The target is a calcineurin-like phosphoesterase domain-containing protein from the Terrabacteria group.

Target sequence: MATYVMSDLHGCKSEFDQMLEKISFSPSDTMWIVGDICDRGTHSMELLLQIISMKNIHCIIGNHDEWLKKFSRELIIMKKGLYDRCDQREDYILWRRANSGDDTIEQFLALSYTKCMDILNYWKKAPYYQYLKLNGKQYLLVHAGFFMDHKKNFRVKDADKTEMIWAYVEIDDNPFDDCIMIVGHTPTFFYGRPYDGKICVRDKIIHIDCGCVYGRNLGCLRLDDMQEFYVPSSYPHKPFMFPDEYE

Starting minibinder sequence: MKAIKVFSPYMGFLEVEEAEREGNILRIRIKLSDGHHLTLTVNLSNAVLEDDDGERRLKYDGPAEVESDDDDDDDVILEQLRNNVKVIGIGR

Predicted complex (target, then binder):
């Protein structure tokens, strides 16, 4: 009976399936996914529906999932052939054109009405953060993180939801003194060469987004003993650094 | 500068295809997820130079001039980038 964490799956279903096999994931285990199931990869809806069907897997909502949550009702209306004006909304345009939402939308529109409603209801219930206590340590799971300029008595429950799913944190950023944060959102290769494709464990924060859809790895952490697991990505390597060589 | 990272609020990390620097003017060609291309021009005169574990980093956070390669690009995307872009340069 183990507790696992991963993040930023982005439709990488083959890698997810390989990871479940690699860790021998069973009904007695628990998995937390720290958001971003959808967008960029090739199997967003198939992956999401698989996750919804598994009672021992829980998702924290990420910024990409929030767009799907926000627009699911309008997409269901469009699927029925009824007019909806969401194509003029700024955040819909940002999702589609700059954040790889088009394939997710296309896949969602191809689903049955019942499956679309299952997805809508799932994301309506998904938390923006989750505390876990394991082996005497308190963890705070949140997709992106928090800004560091809050007042001293700042509490997670008072945080802006946008911050929790969009913050771009530095490698050691944690405004709380009573927990270890576990975050995705910013792929670990942005923190330097030692972390390219790898989980980044710091004193007060763990970065678990290993850039799977960008050709690195899917990373998974067993919290019980801090064992790291990796499945190599089948996606093309995207060098977000130009030129793409490291020494 | 050996490498650059480019990102924008609500657009995330941008795919850079080409970058060219002349003095303080940095021109960056990016590709949107729908395949369209934009050219960003930033003036690095206000950028901050940091030394991070023996690796110099140049950080820019501010507006950009934005030109579209295609006439049909959305004003929302252009306006978002014009208002703010973040560039991190690594190396010399």

All structures and outcomes described here are computed predictions, and none has been measured.

The first variant makes the replacement F13W in a binder loop, and predicted affinity falls. Phe13 rests against target Tyr168, Thr186 and Phe190, whereas the tryptophan variant cannot be placed reliably. The larger ring may be too bulky for this site. The starting design remains the current lead.

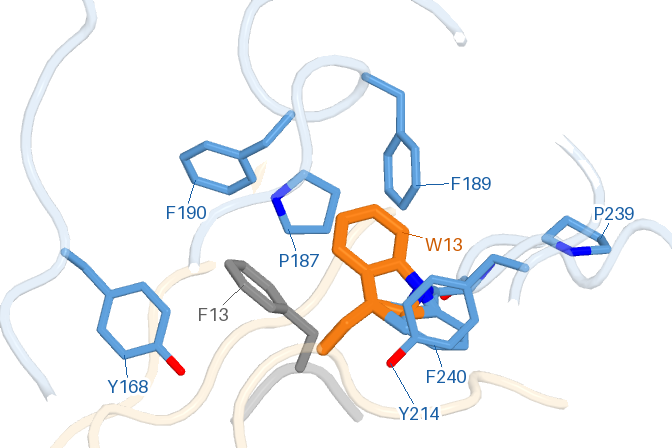
F13W is shown near target Tyr168, Phe189, Phe190 and Tyr214, with the old side chain gray, the new one orange and target residues blue. In every panel, a dashed line is a polar contact in that particular model; the text goes by what most predictions agree on, which may be fewer bonds.

With K5Q in the binder's first strand, computed binding is about unchanged. Lys5 lies against target Phe190 and hydrogen-bonds to its backbone. Gln5 instead meets target Phe189 and Phe240, pairing backbones with the latter. Contacts elsewhere are both gained and lost, perhaps balancing out, and the replacement is not kept.

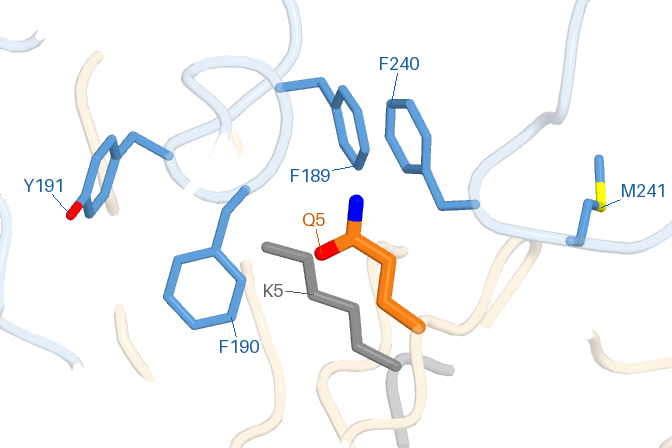
K5Q is shown beside target Phe189, Phe190 and Phe240.

The strand replacements A3R and V66I are strongly disfavored by the calculation. Binder Ala3 only grazes target Met241, Phe242 and Pro243, and binder Val66 has no persistent target contact. No dependable complex emerges, leaving the cause unclear, and both are dropped.

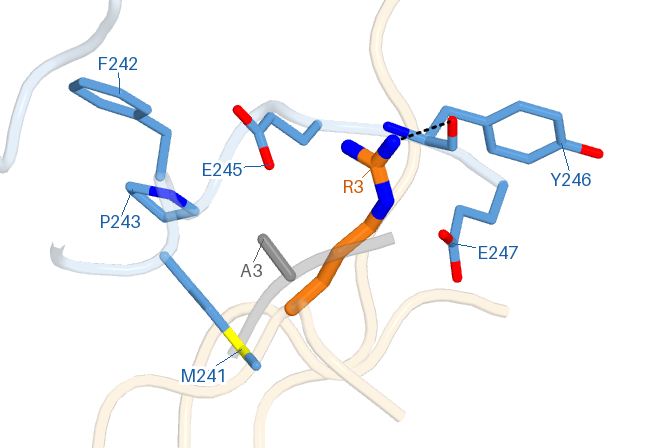
A3R is shown with target Met241, Phe242 and Pro243.

Combining K2N, Y10F and K59A leaves predicted affinity about level. Binder residue 2 stays peripheral. Phe10 keeps the tyrosine's contact with target Trp166 and its backbone hydrogen bond to target Asn99, while Ala59 gives up a salt bridge to target Glu170. Neither the tyrosine hydroxyl nor that bridge appears essential, but the current lead stays as it is.

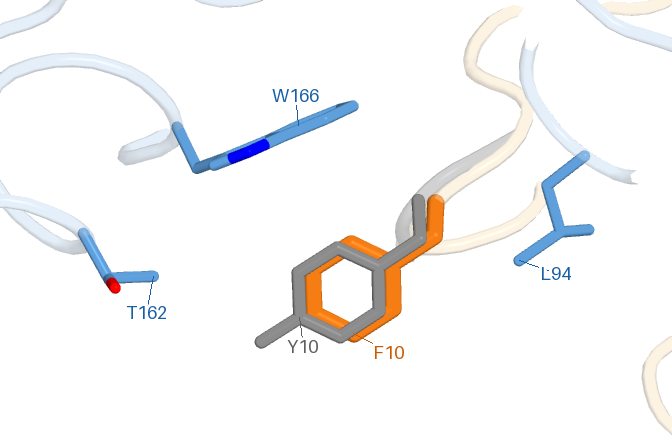
Y10F is shown with target Leu94, Thr162 and Trp166.

A variant carrying A3S and L32F is predicted to bind far more weakly and is discarded. Both original strand residues are marginal to the interface, Ala3 near target Phe242 and Leu32 near target Arg97. The variant has no trustworthy placement, and these light contacts do not explain so large a loss.

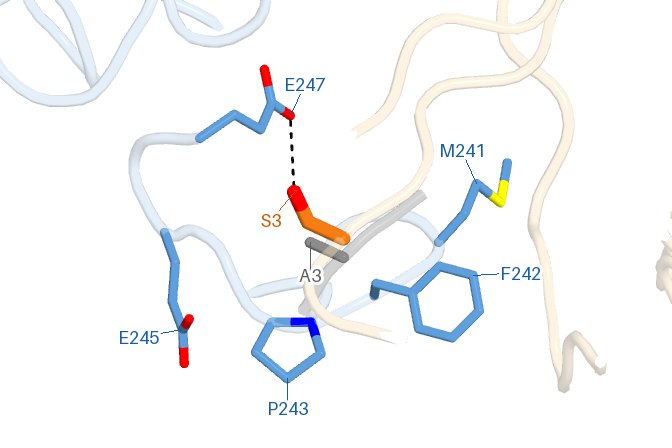
A3S is shown near target Met241, Phe242 and Pro243.

With the loop replacements S8M, E15Y and S33Y, computed binding goes down. In the current lead, Ser8 skims target Tyr168, Glu15 forms a salt bridge with target Lys238, and Ser33 hydrogen-bonds to the target backbone at Arg97 and Ser100. Lost charge pairing or crowding could be responsible, but the variant's binding mode is uncertain. None is kept.

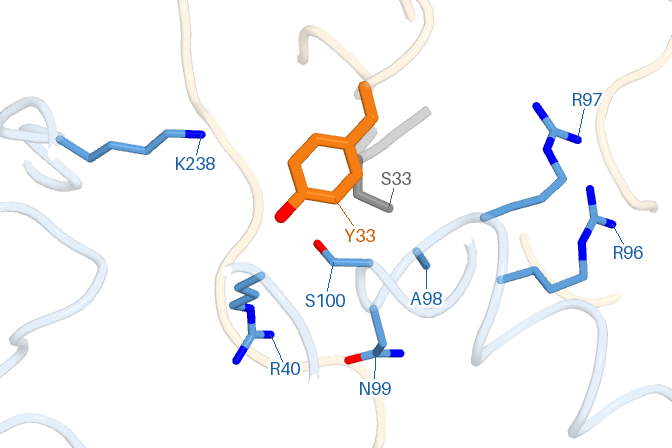
S33Y, overlaid on the earlier design's pose, is shown with target Arg96, Arg97 and Ser100.

F7V, in the first strand, makes little difference to predicted affinity. Valine contacts target Tyr168 as phenylalanine does, suggesting that this contact does not require an aromatic ring. The starting design is still the current lead.

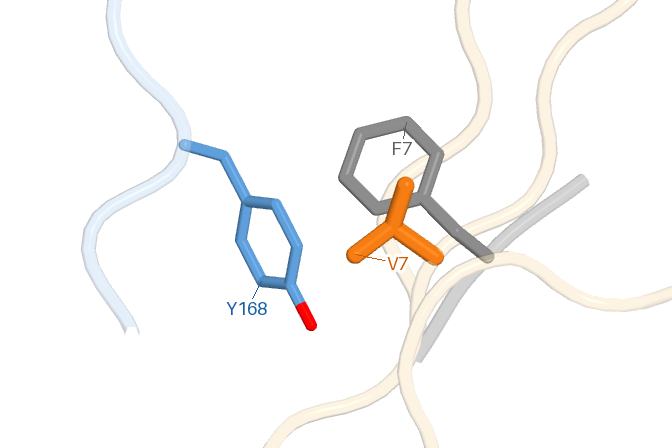
F7V is shown next to target Tyr168.

The single replacement K5I is favored by the calculation. Lysine's hydrogen bond to the backbone of target Phe190 is lost, but Ile5 nestles among target Phe189, Phe190, Phe240 and Met241. A branched hydrocarbon, well suited to a strand, probably matches this nonpolar patch better than lysine or glutamine. Binder Glu55 and Arg57 also gain hydrogen bonds to the target backbone, at Arg193 and Phe190 respectively. This variant becomes the current lead.

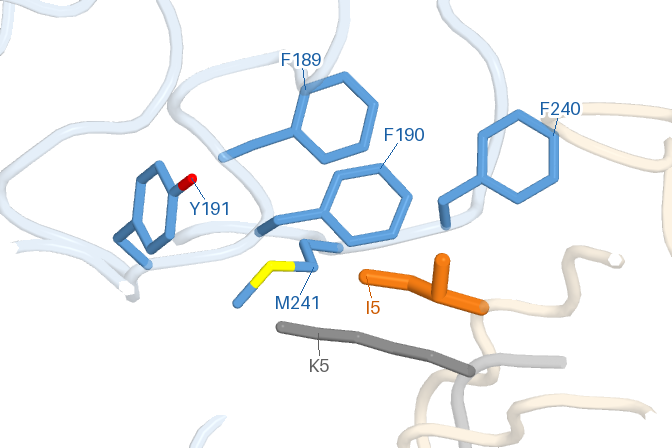
K5I is shown among target Phe189, Phe190, Phe240 and Met241.

When the strand replacements I4W and R57N are added, predicted affinity falls. Trp4, like Ile4, only brushes target Phe240. Binder Arg57 hydrogen-bonds to the backbone of target Phe190 and Tyr191, whereas Asn57 makes no lasting contact. Its shorter reach may account for the decline, though the replacements are not tested separately. Both are set aside.

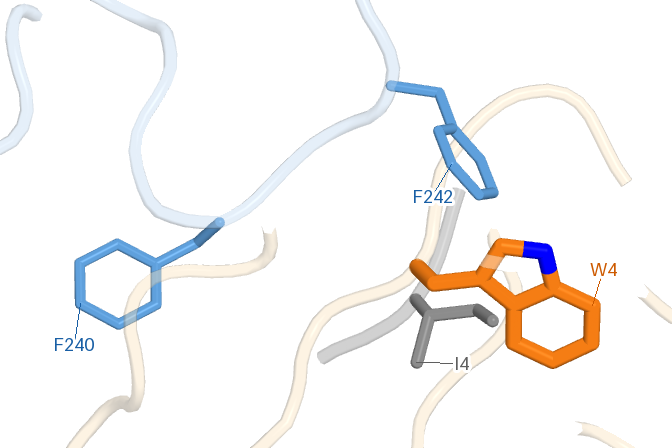
I4W is shown with target Phe240 and Phe242.

The loop variant Y10G is predicted to bind more weakly than the current lead. Tyr10 lies against target Trp166, which glycine scarcely reaches. Losing the ring, and perhaps loosening the loop, is the likely cost, consistent with the earlier tolerance of phenylalanine. Tyr10 stays.

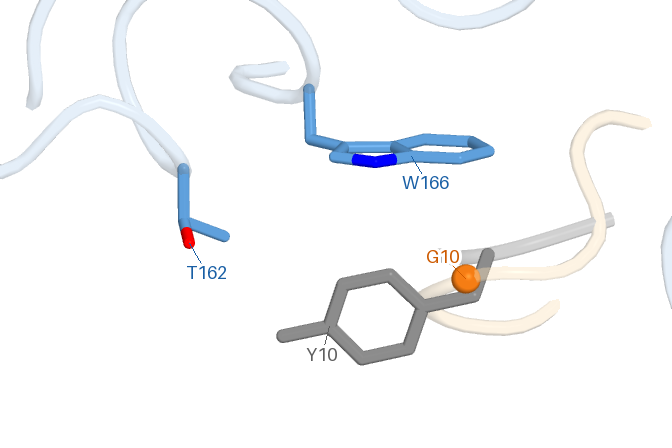
Y10G is shown beside target Thr162 and Trp166.

Pairing A3R with Y10D sends computed binding down. Binder residue 3 trades target Phe242 for Met241, and Asp10 retains only glancing contact with target Trp166. A small charged group is plausibly a poor substitute for a ring there, although Arg3 may also contribute. Neither is carried forward.

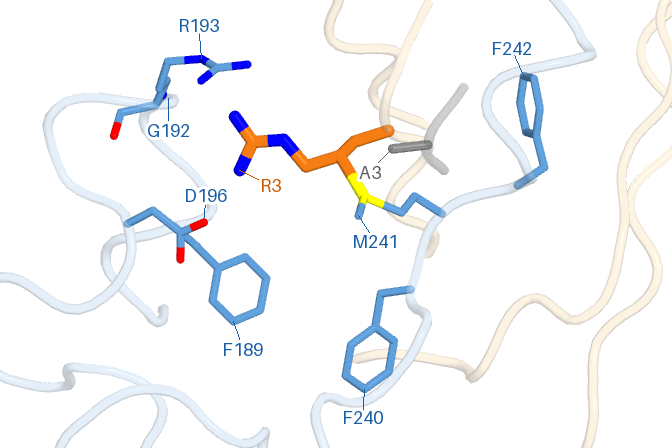
A3R is shown with target Arg193, Phe240, Met241 and Phe242.

With I4V, P9M and I90T together, predicted affinity rises. Val4, in the first strand, now rests on target Phe242. In the nearby loop, Met9 packs against target Trp166, which proline hardly reaches, while strand residue Thr90 loses isoleucine's faint contact with target Met241. Added nonpolar contact with the target's aromatic rings is a reasonable explanation, but no single replacement can be credited. All three enter the current lead.

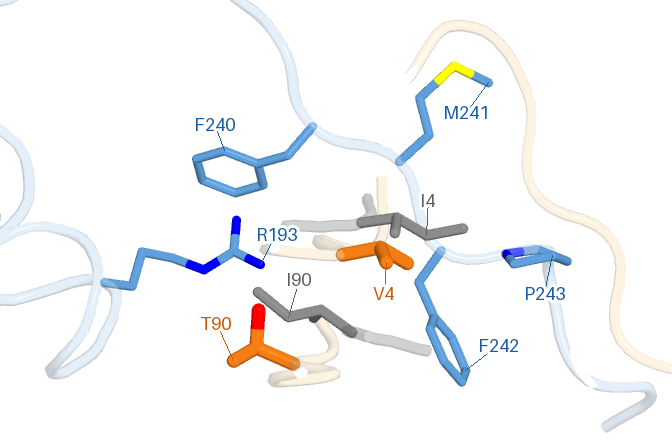
I4V and I90T are shown with target Arg193, Phe240, Met241 and Phe242.

The calculation strongly disfavors the strand pair I5W and I88W. Trp5 keeps target Phe190 and Phe240 but loses Phe189, and Trp88 engages target Tyr168 and Phe190, where Ile88 only grazes the latter. The binder shifts, and its Val4 and Phe7 lose their packing against target Phe242 and Phe190. The large rings together may overfill the interface, and the variant is rejected.

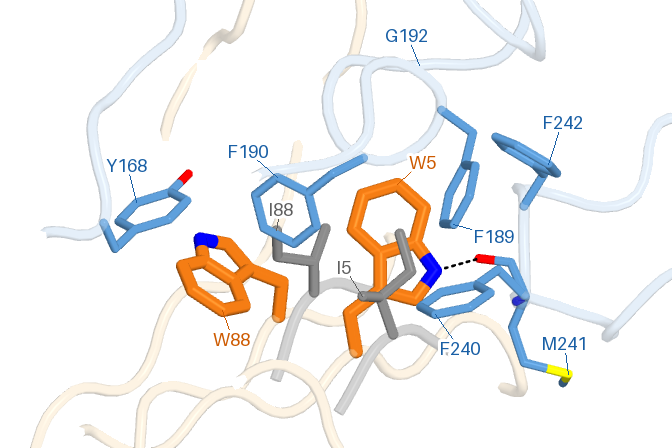
I5W and I88W are shown with target Tyr168, Phe189, Phe190 and Phe240.

Computed binding goes up with the loop replacements F13P and R92L. Pro13 preserves contact with target Phe190 and Tyr214 and exchanges Phe189 for Phe240. The backbones of binder Met11 and Gly12 gain hydrogen bonds to target Tyr168 and Asn99, possibly because proline sets the loop's shape. Leu92 has no stable target contact, but the replacement removes a positive charge from beside target Arg193. Either effect could matter, and both replacements join the current lead.

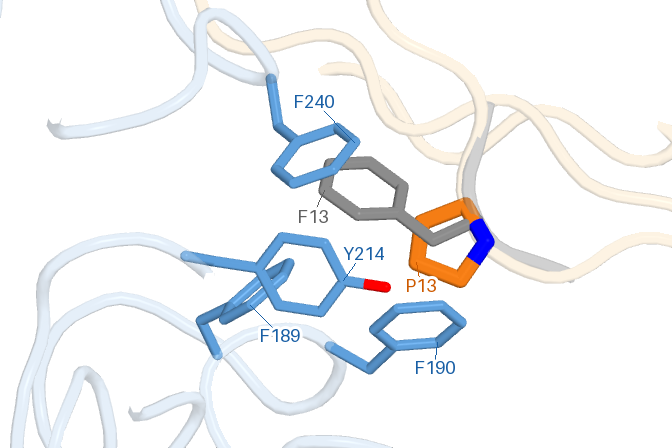
F13P is shown among target Phe189, Phe190, Tyr214 and Phe240.

For I5P, L14V and Q80K, predicted affinity falls sharply. Binder Ile5 sits against target Phe189 and Phe190, while binder Leu14 in the loop and Gln80 in the helix touch the target only lightly. No reliable complex is obtained. Proline lacks a backbone amide hydrogen and may disrupt the first strand, though its effect is not isolated. The variant is dropped.

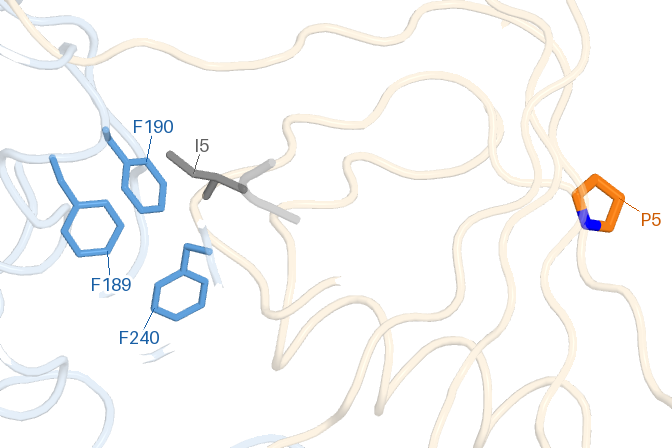
I5P, overlaid on the earlier design's pose, is shown with target Phe189, Phe190 and Phe240.

M1L, A3Y and D75K together are neither favored nor disfavored to any clear degree. Binder residue 1 moves from target Met241 to Arg193, Tyr3 keeps alanine's contact with target Met241, and Lys75 forfeits a salt bridge to target Arg97. That bridge may be dispensable because binder Asp34 also pairs with the arginine. The current lead is unchanged.

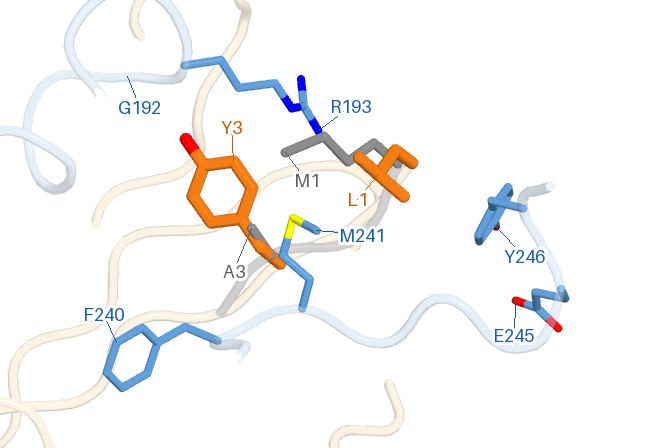
M1L and A3Y are shown near target Arg193, Phe240 and Met241.

The variant with Y10W and P13Y is predicted to bind more weakly. Trp10 still meets target Thr162 and Trp166, and Tyr13 keeps target Phe190 and Tyr214 but loses Phe240. The backbone hydrogen bonds from binder residues 10 to 12 to target Asn99 and Tyr168 disappear, suggesting that the larger side chains distort the loop. Neither is adopted.

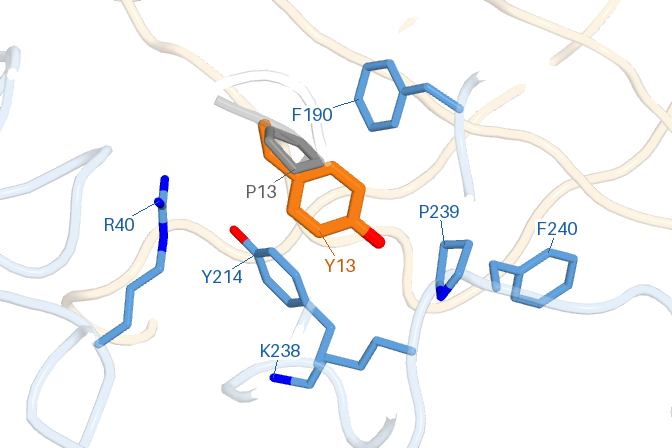
P13Y is shown with target Phe190, Tyr214 and Phe240.

The best design overall carries I4V, K5I, P9M, F13P, I90T and R92L. It is predicted to bind far more tightly than the starting design, through a confidently modelled interface.

Final sequence: MKAVIVFSMYMGPLEVEEAEREGNILRIRIKLSDGHHLTLTVNLSNAVLEDDDGERRLKYDGPAEVESDDDDDDDVILEQLRNNVKVIGTGL

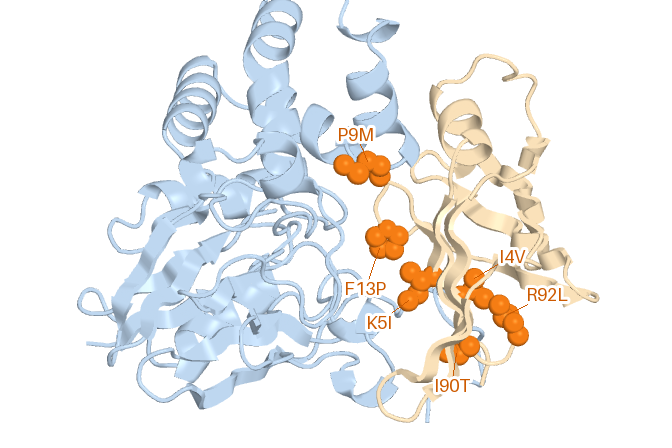
The final complex is shown with the target pale blue, the binder pale orange and the side chains that differ from the start as orange spheres.

The predictions favor a binder that covers this target's aromatic patches with moderately sized nonpolar side chains. The clearest case is isoleucine at binder position 5, against target Phe189 and Phe190. Tyrosine or phenylalanine at position 10 suits target Trp166, and either phenylalanine or valine serves at position 7, against target Tyr168. Val4 on target Phe242, Met9 on target Trp166, Pro13 among target Phe190, Tyr214 and Phe240, and an uncharged residue 92 are also favored, though only as parts of combinations.

Around this core, the favored designs keep polar contacts: the binder's loop backbone with target Asn99, binder Ser33 and Asp34 with the target segment around Arg97, and the long side chain of binder Arg57 with the backbone of target Phe190. The calculations argue against tryptophan at binder position 13 and against removing the ring at position 10. Less directly, they also discourage proline at position 5 and paired tryptophans at positions 5 and 88.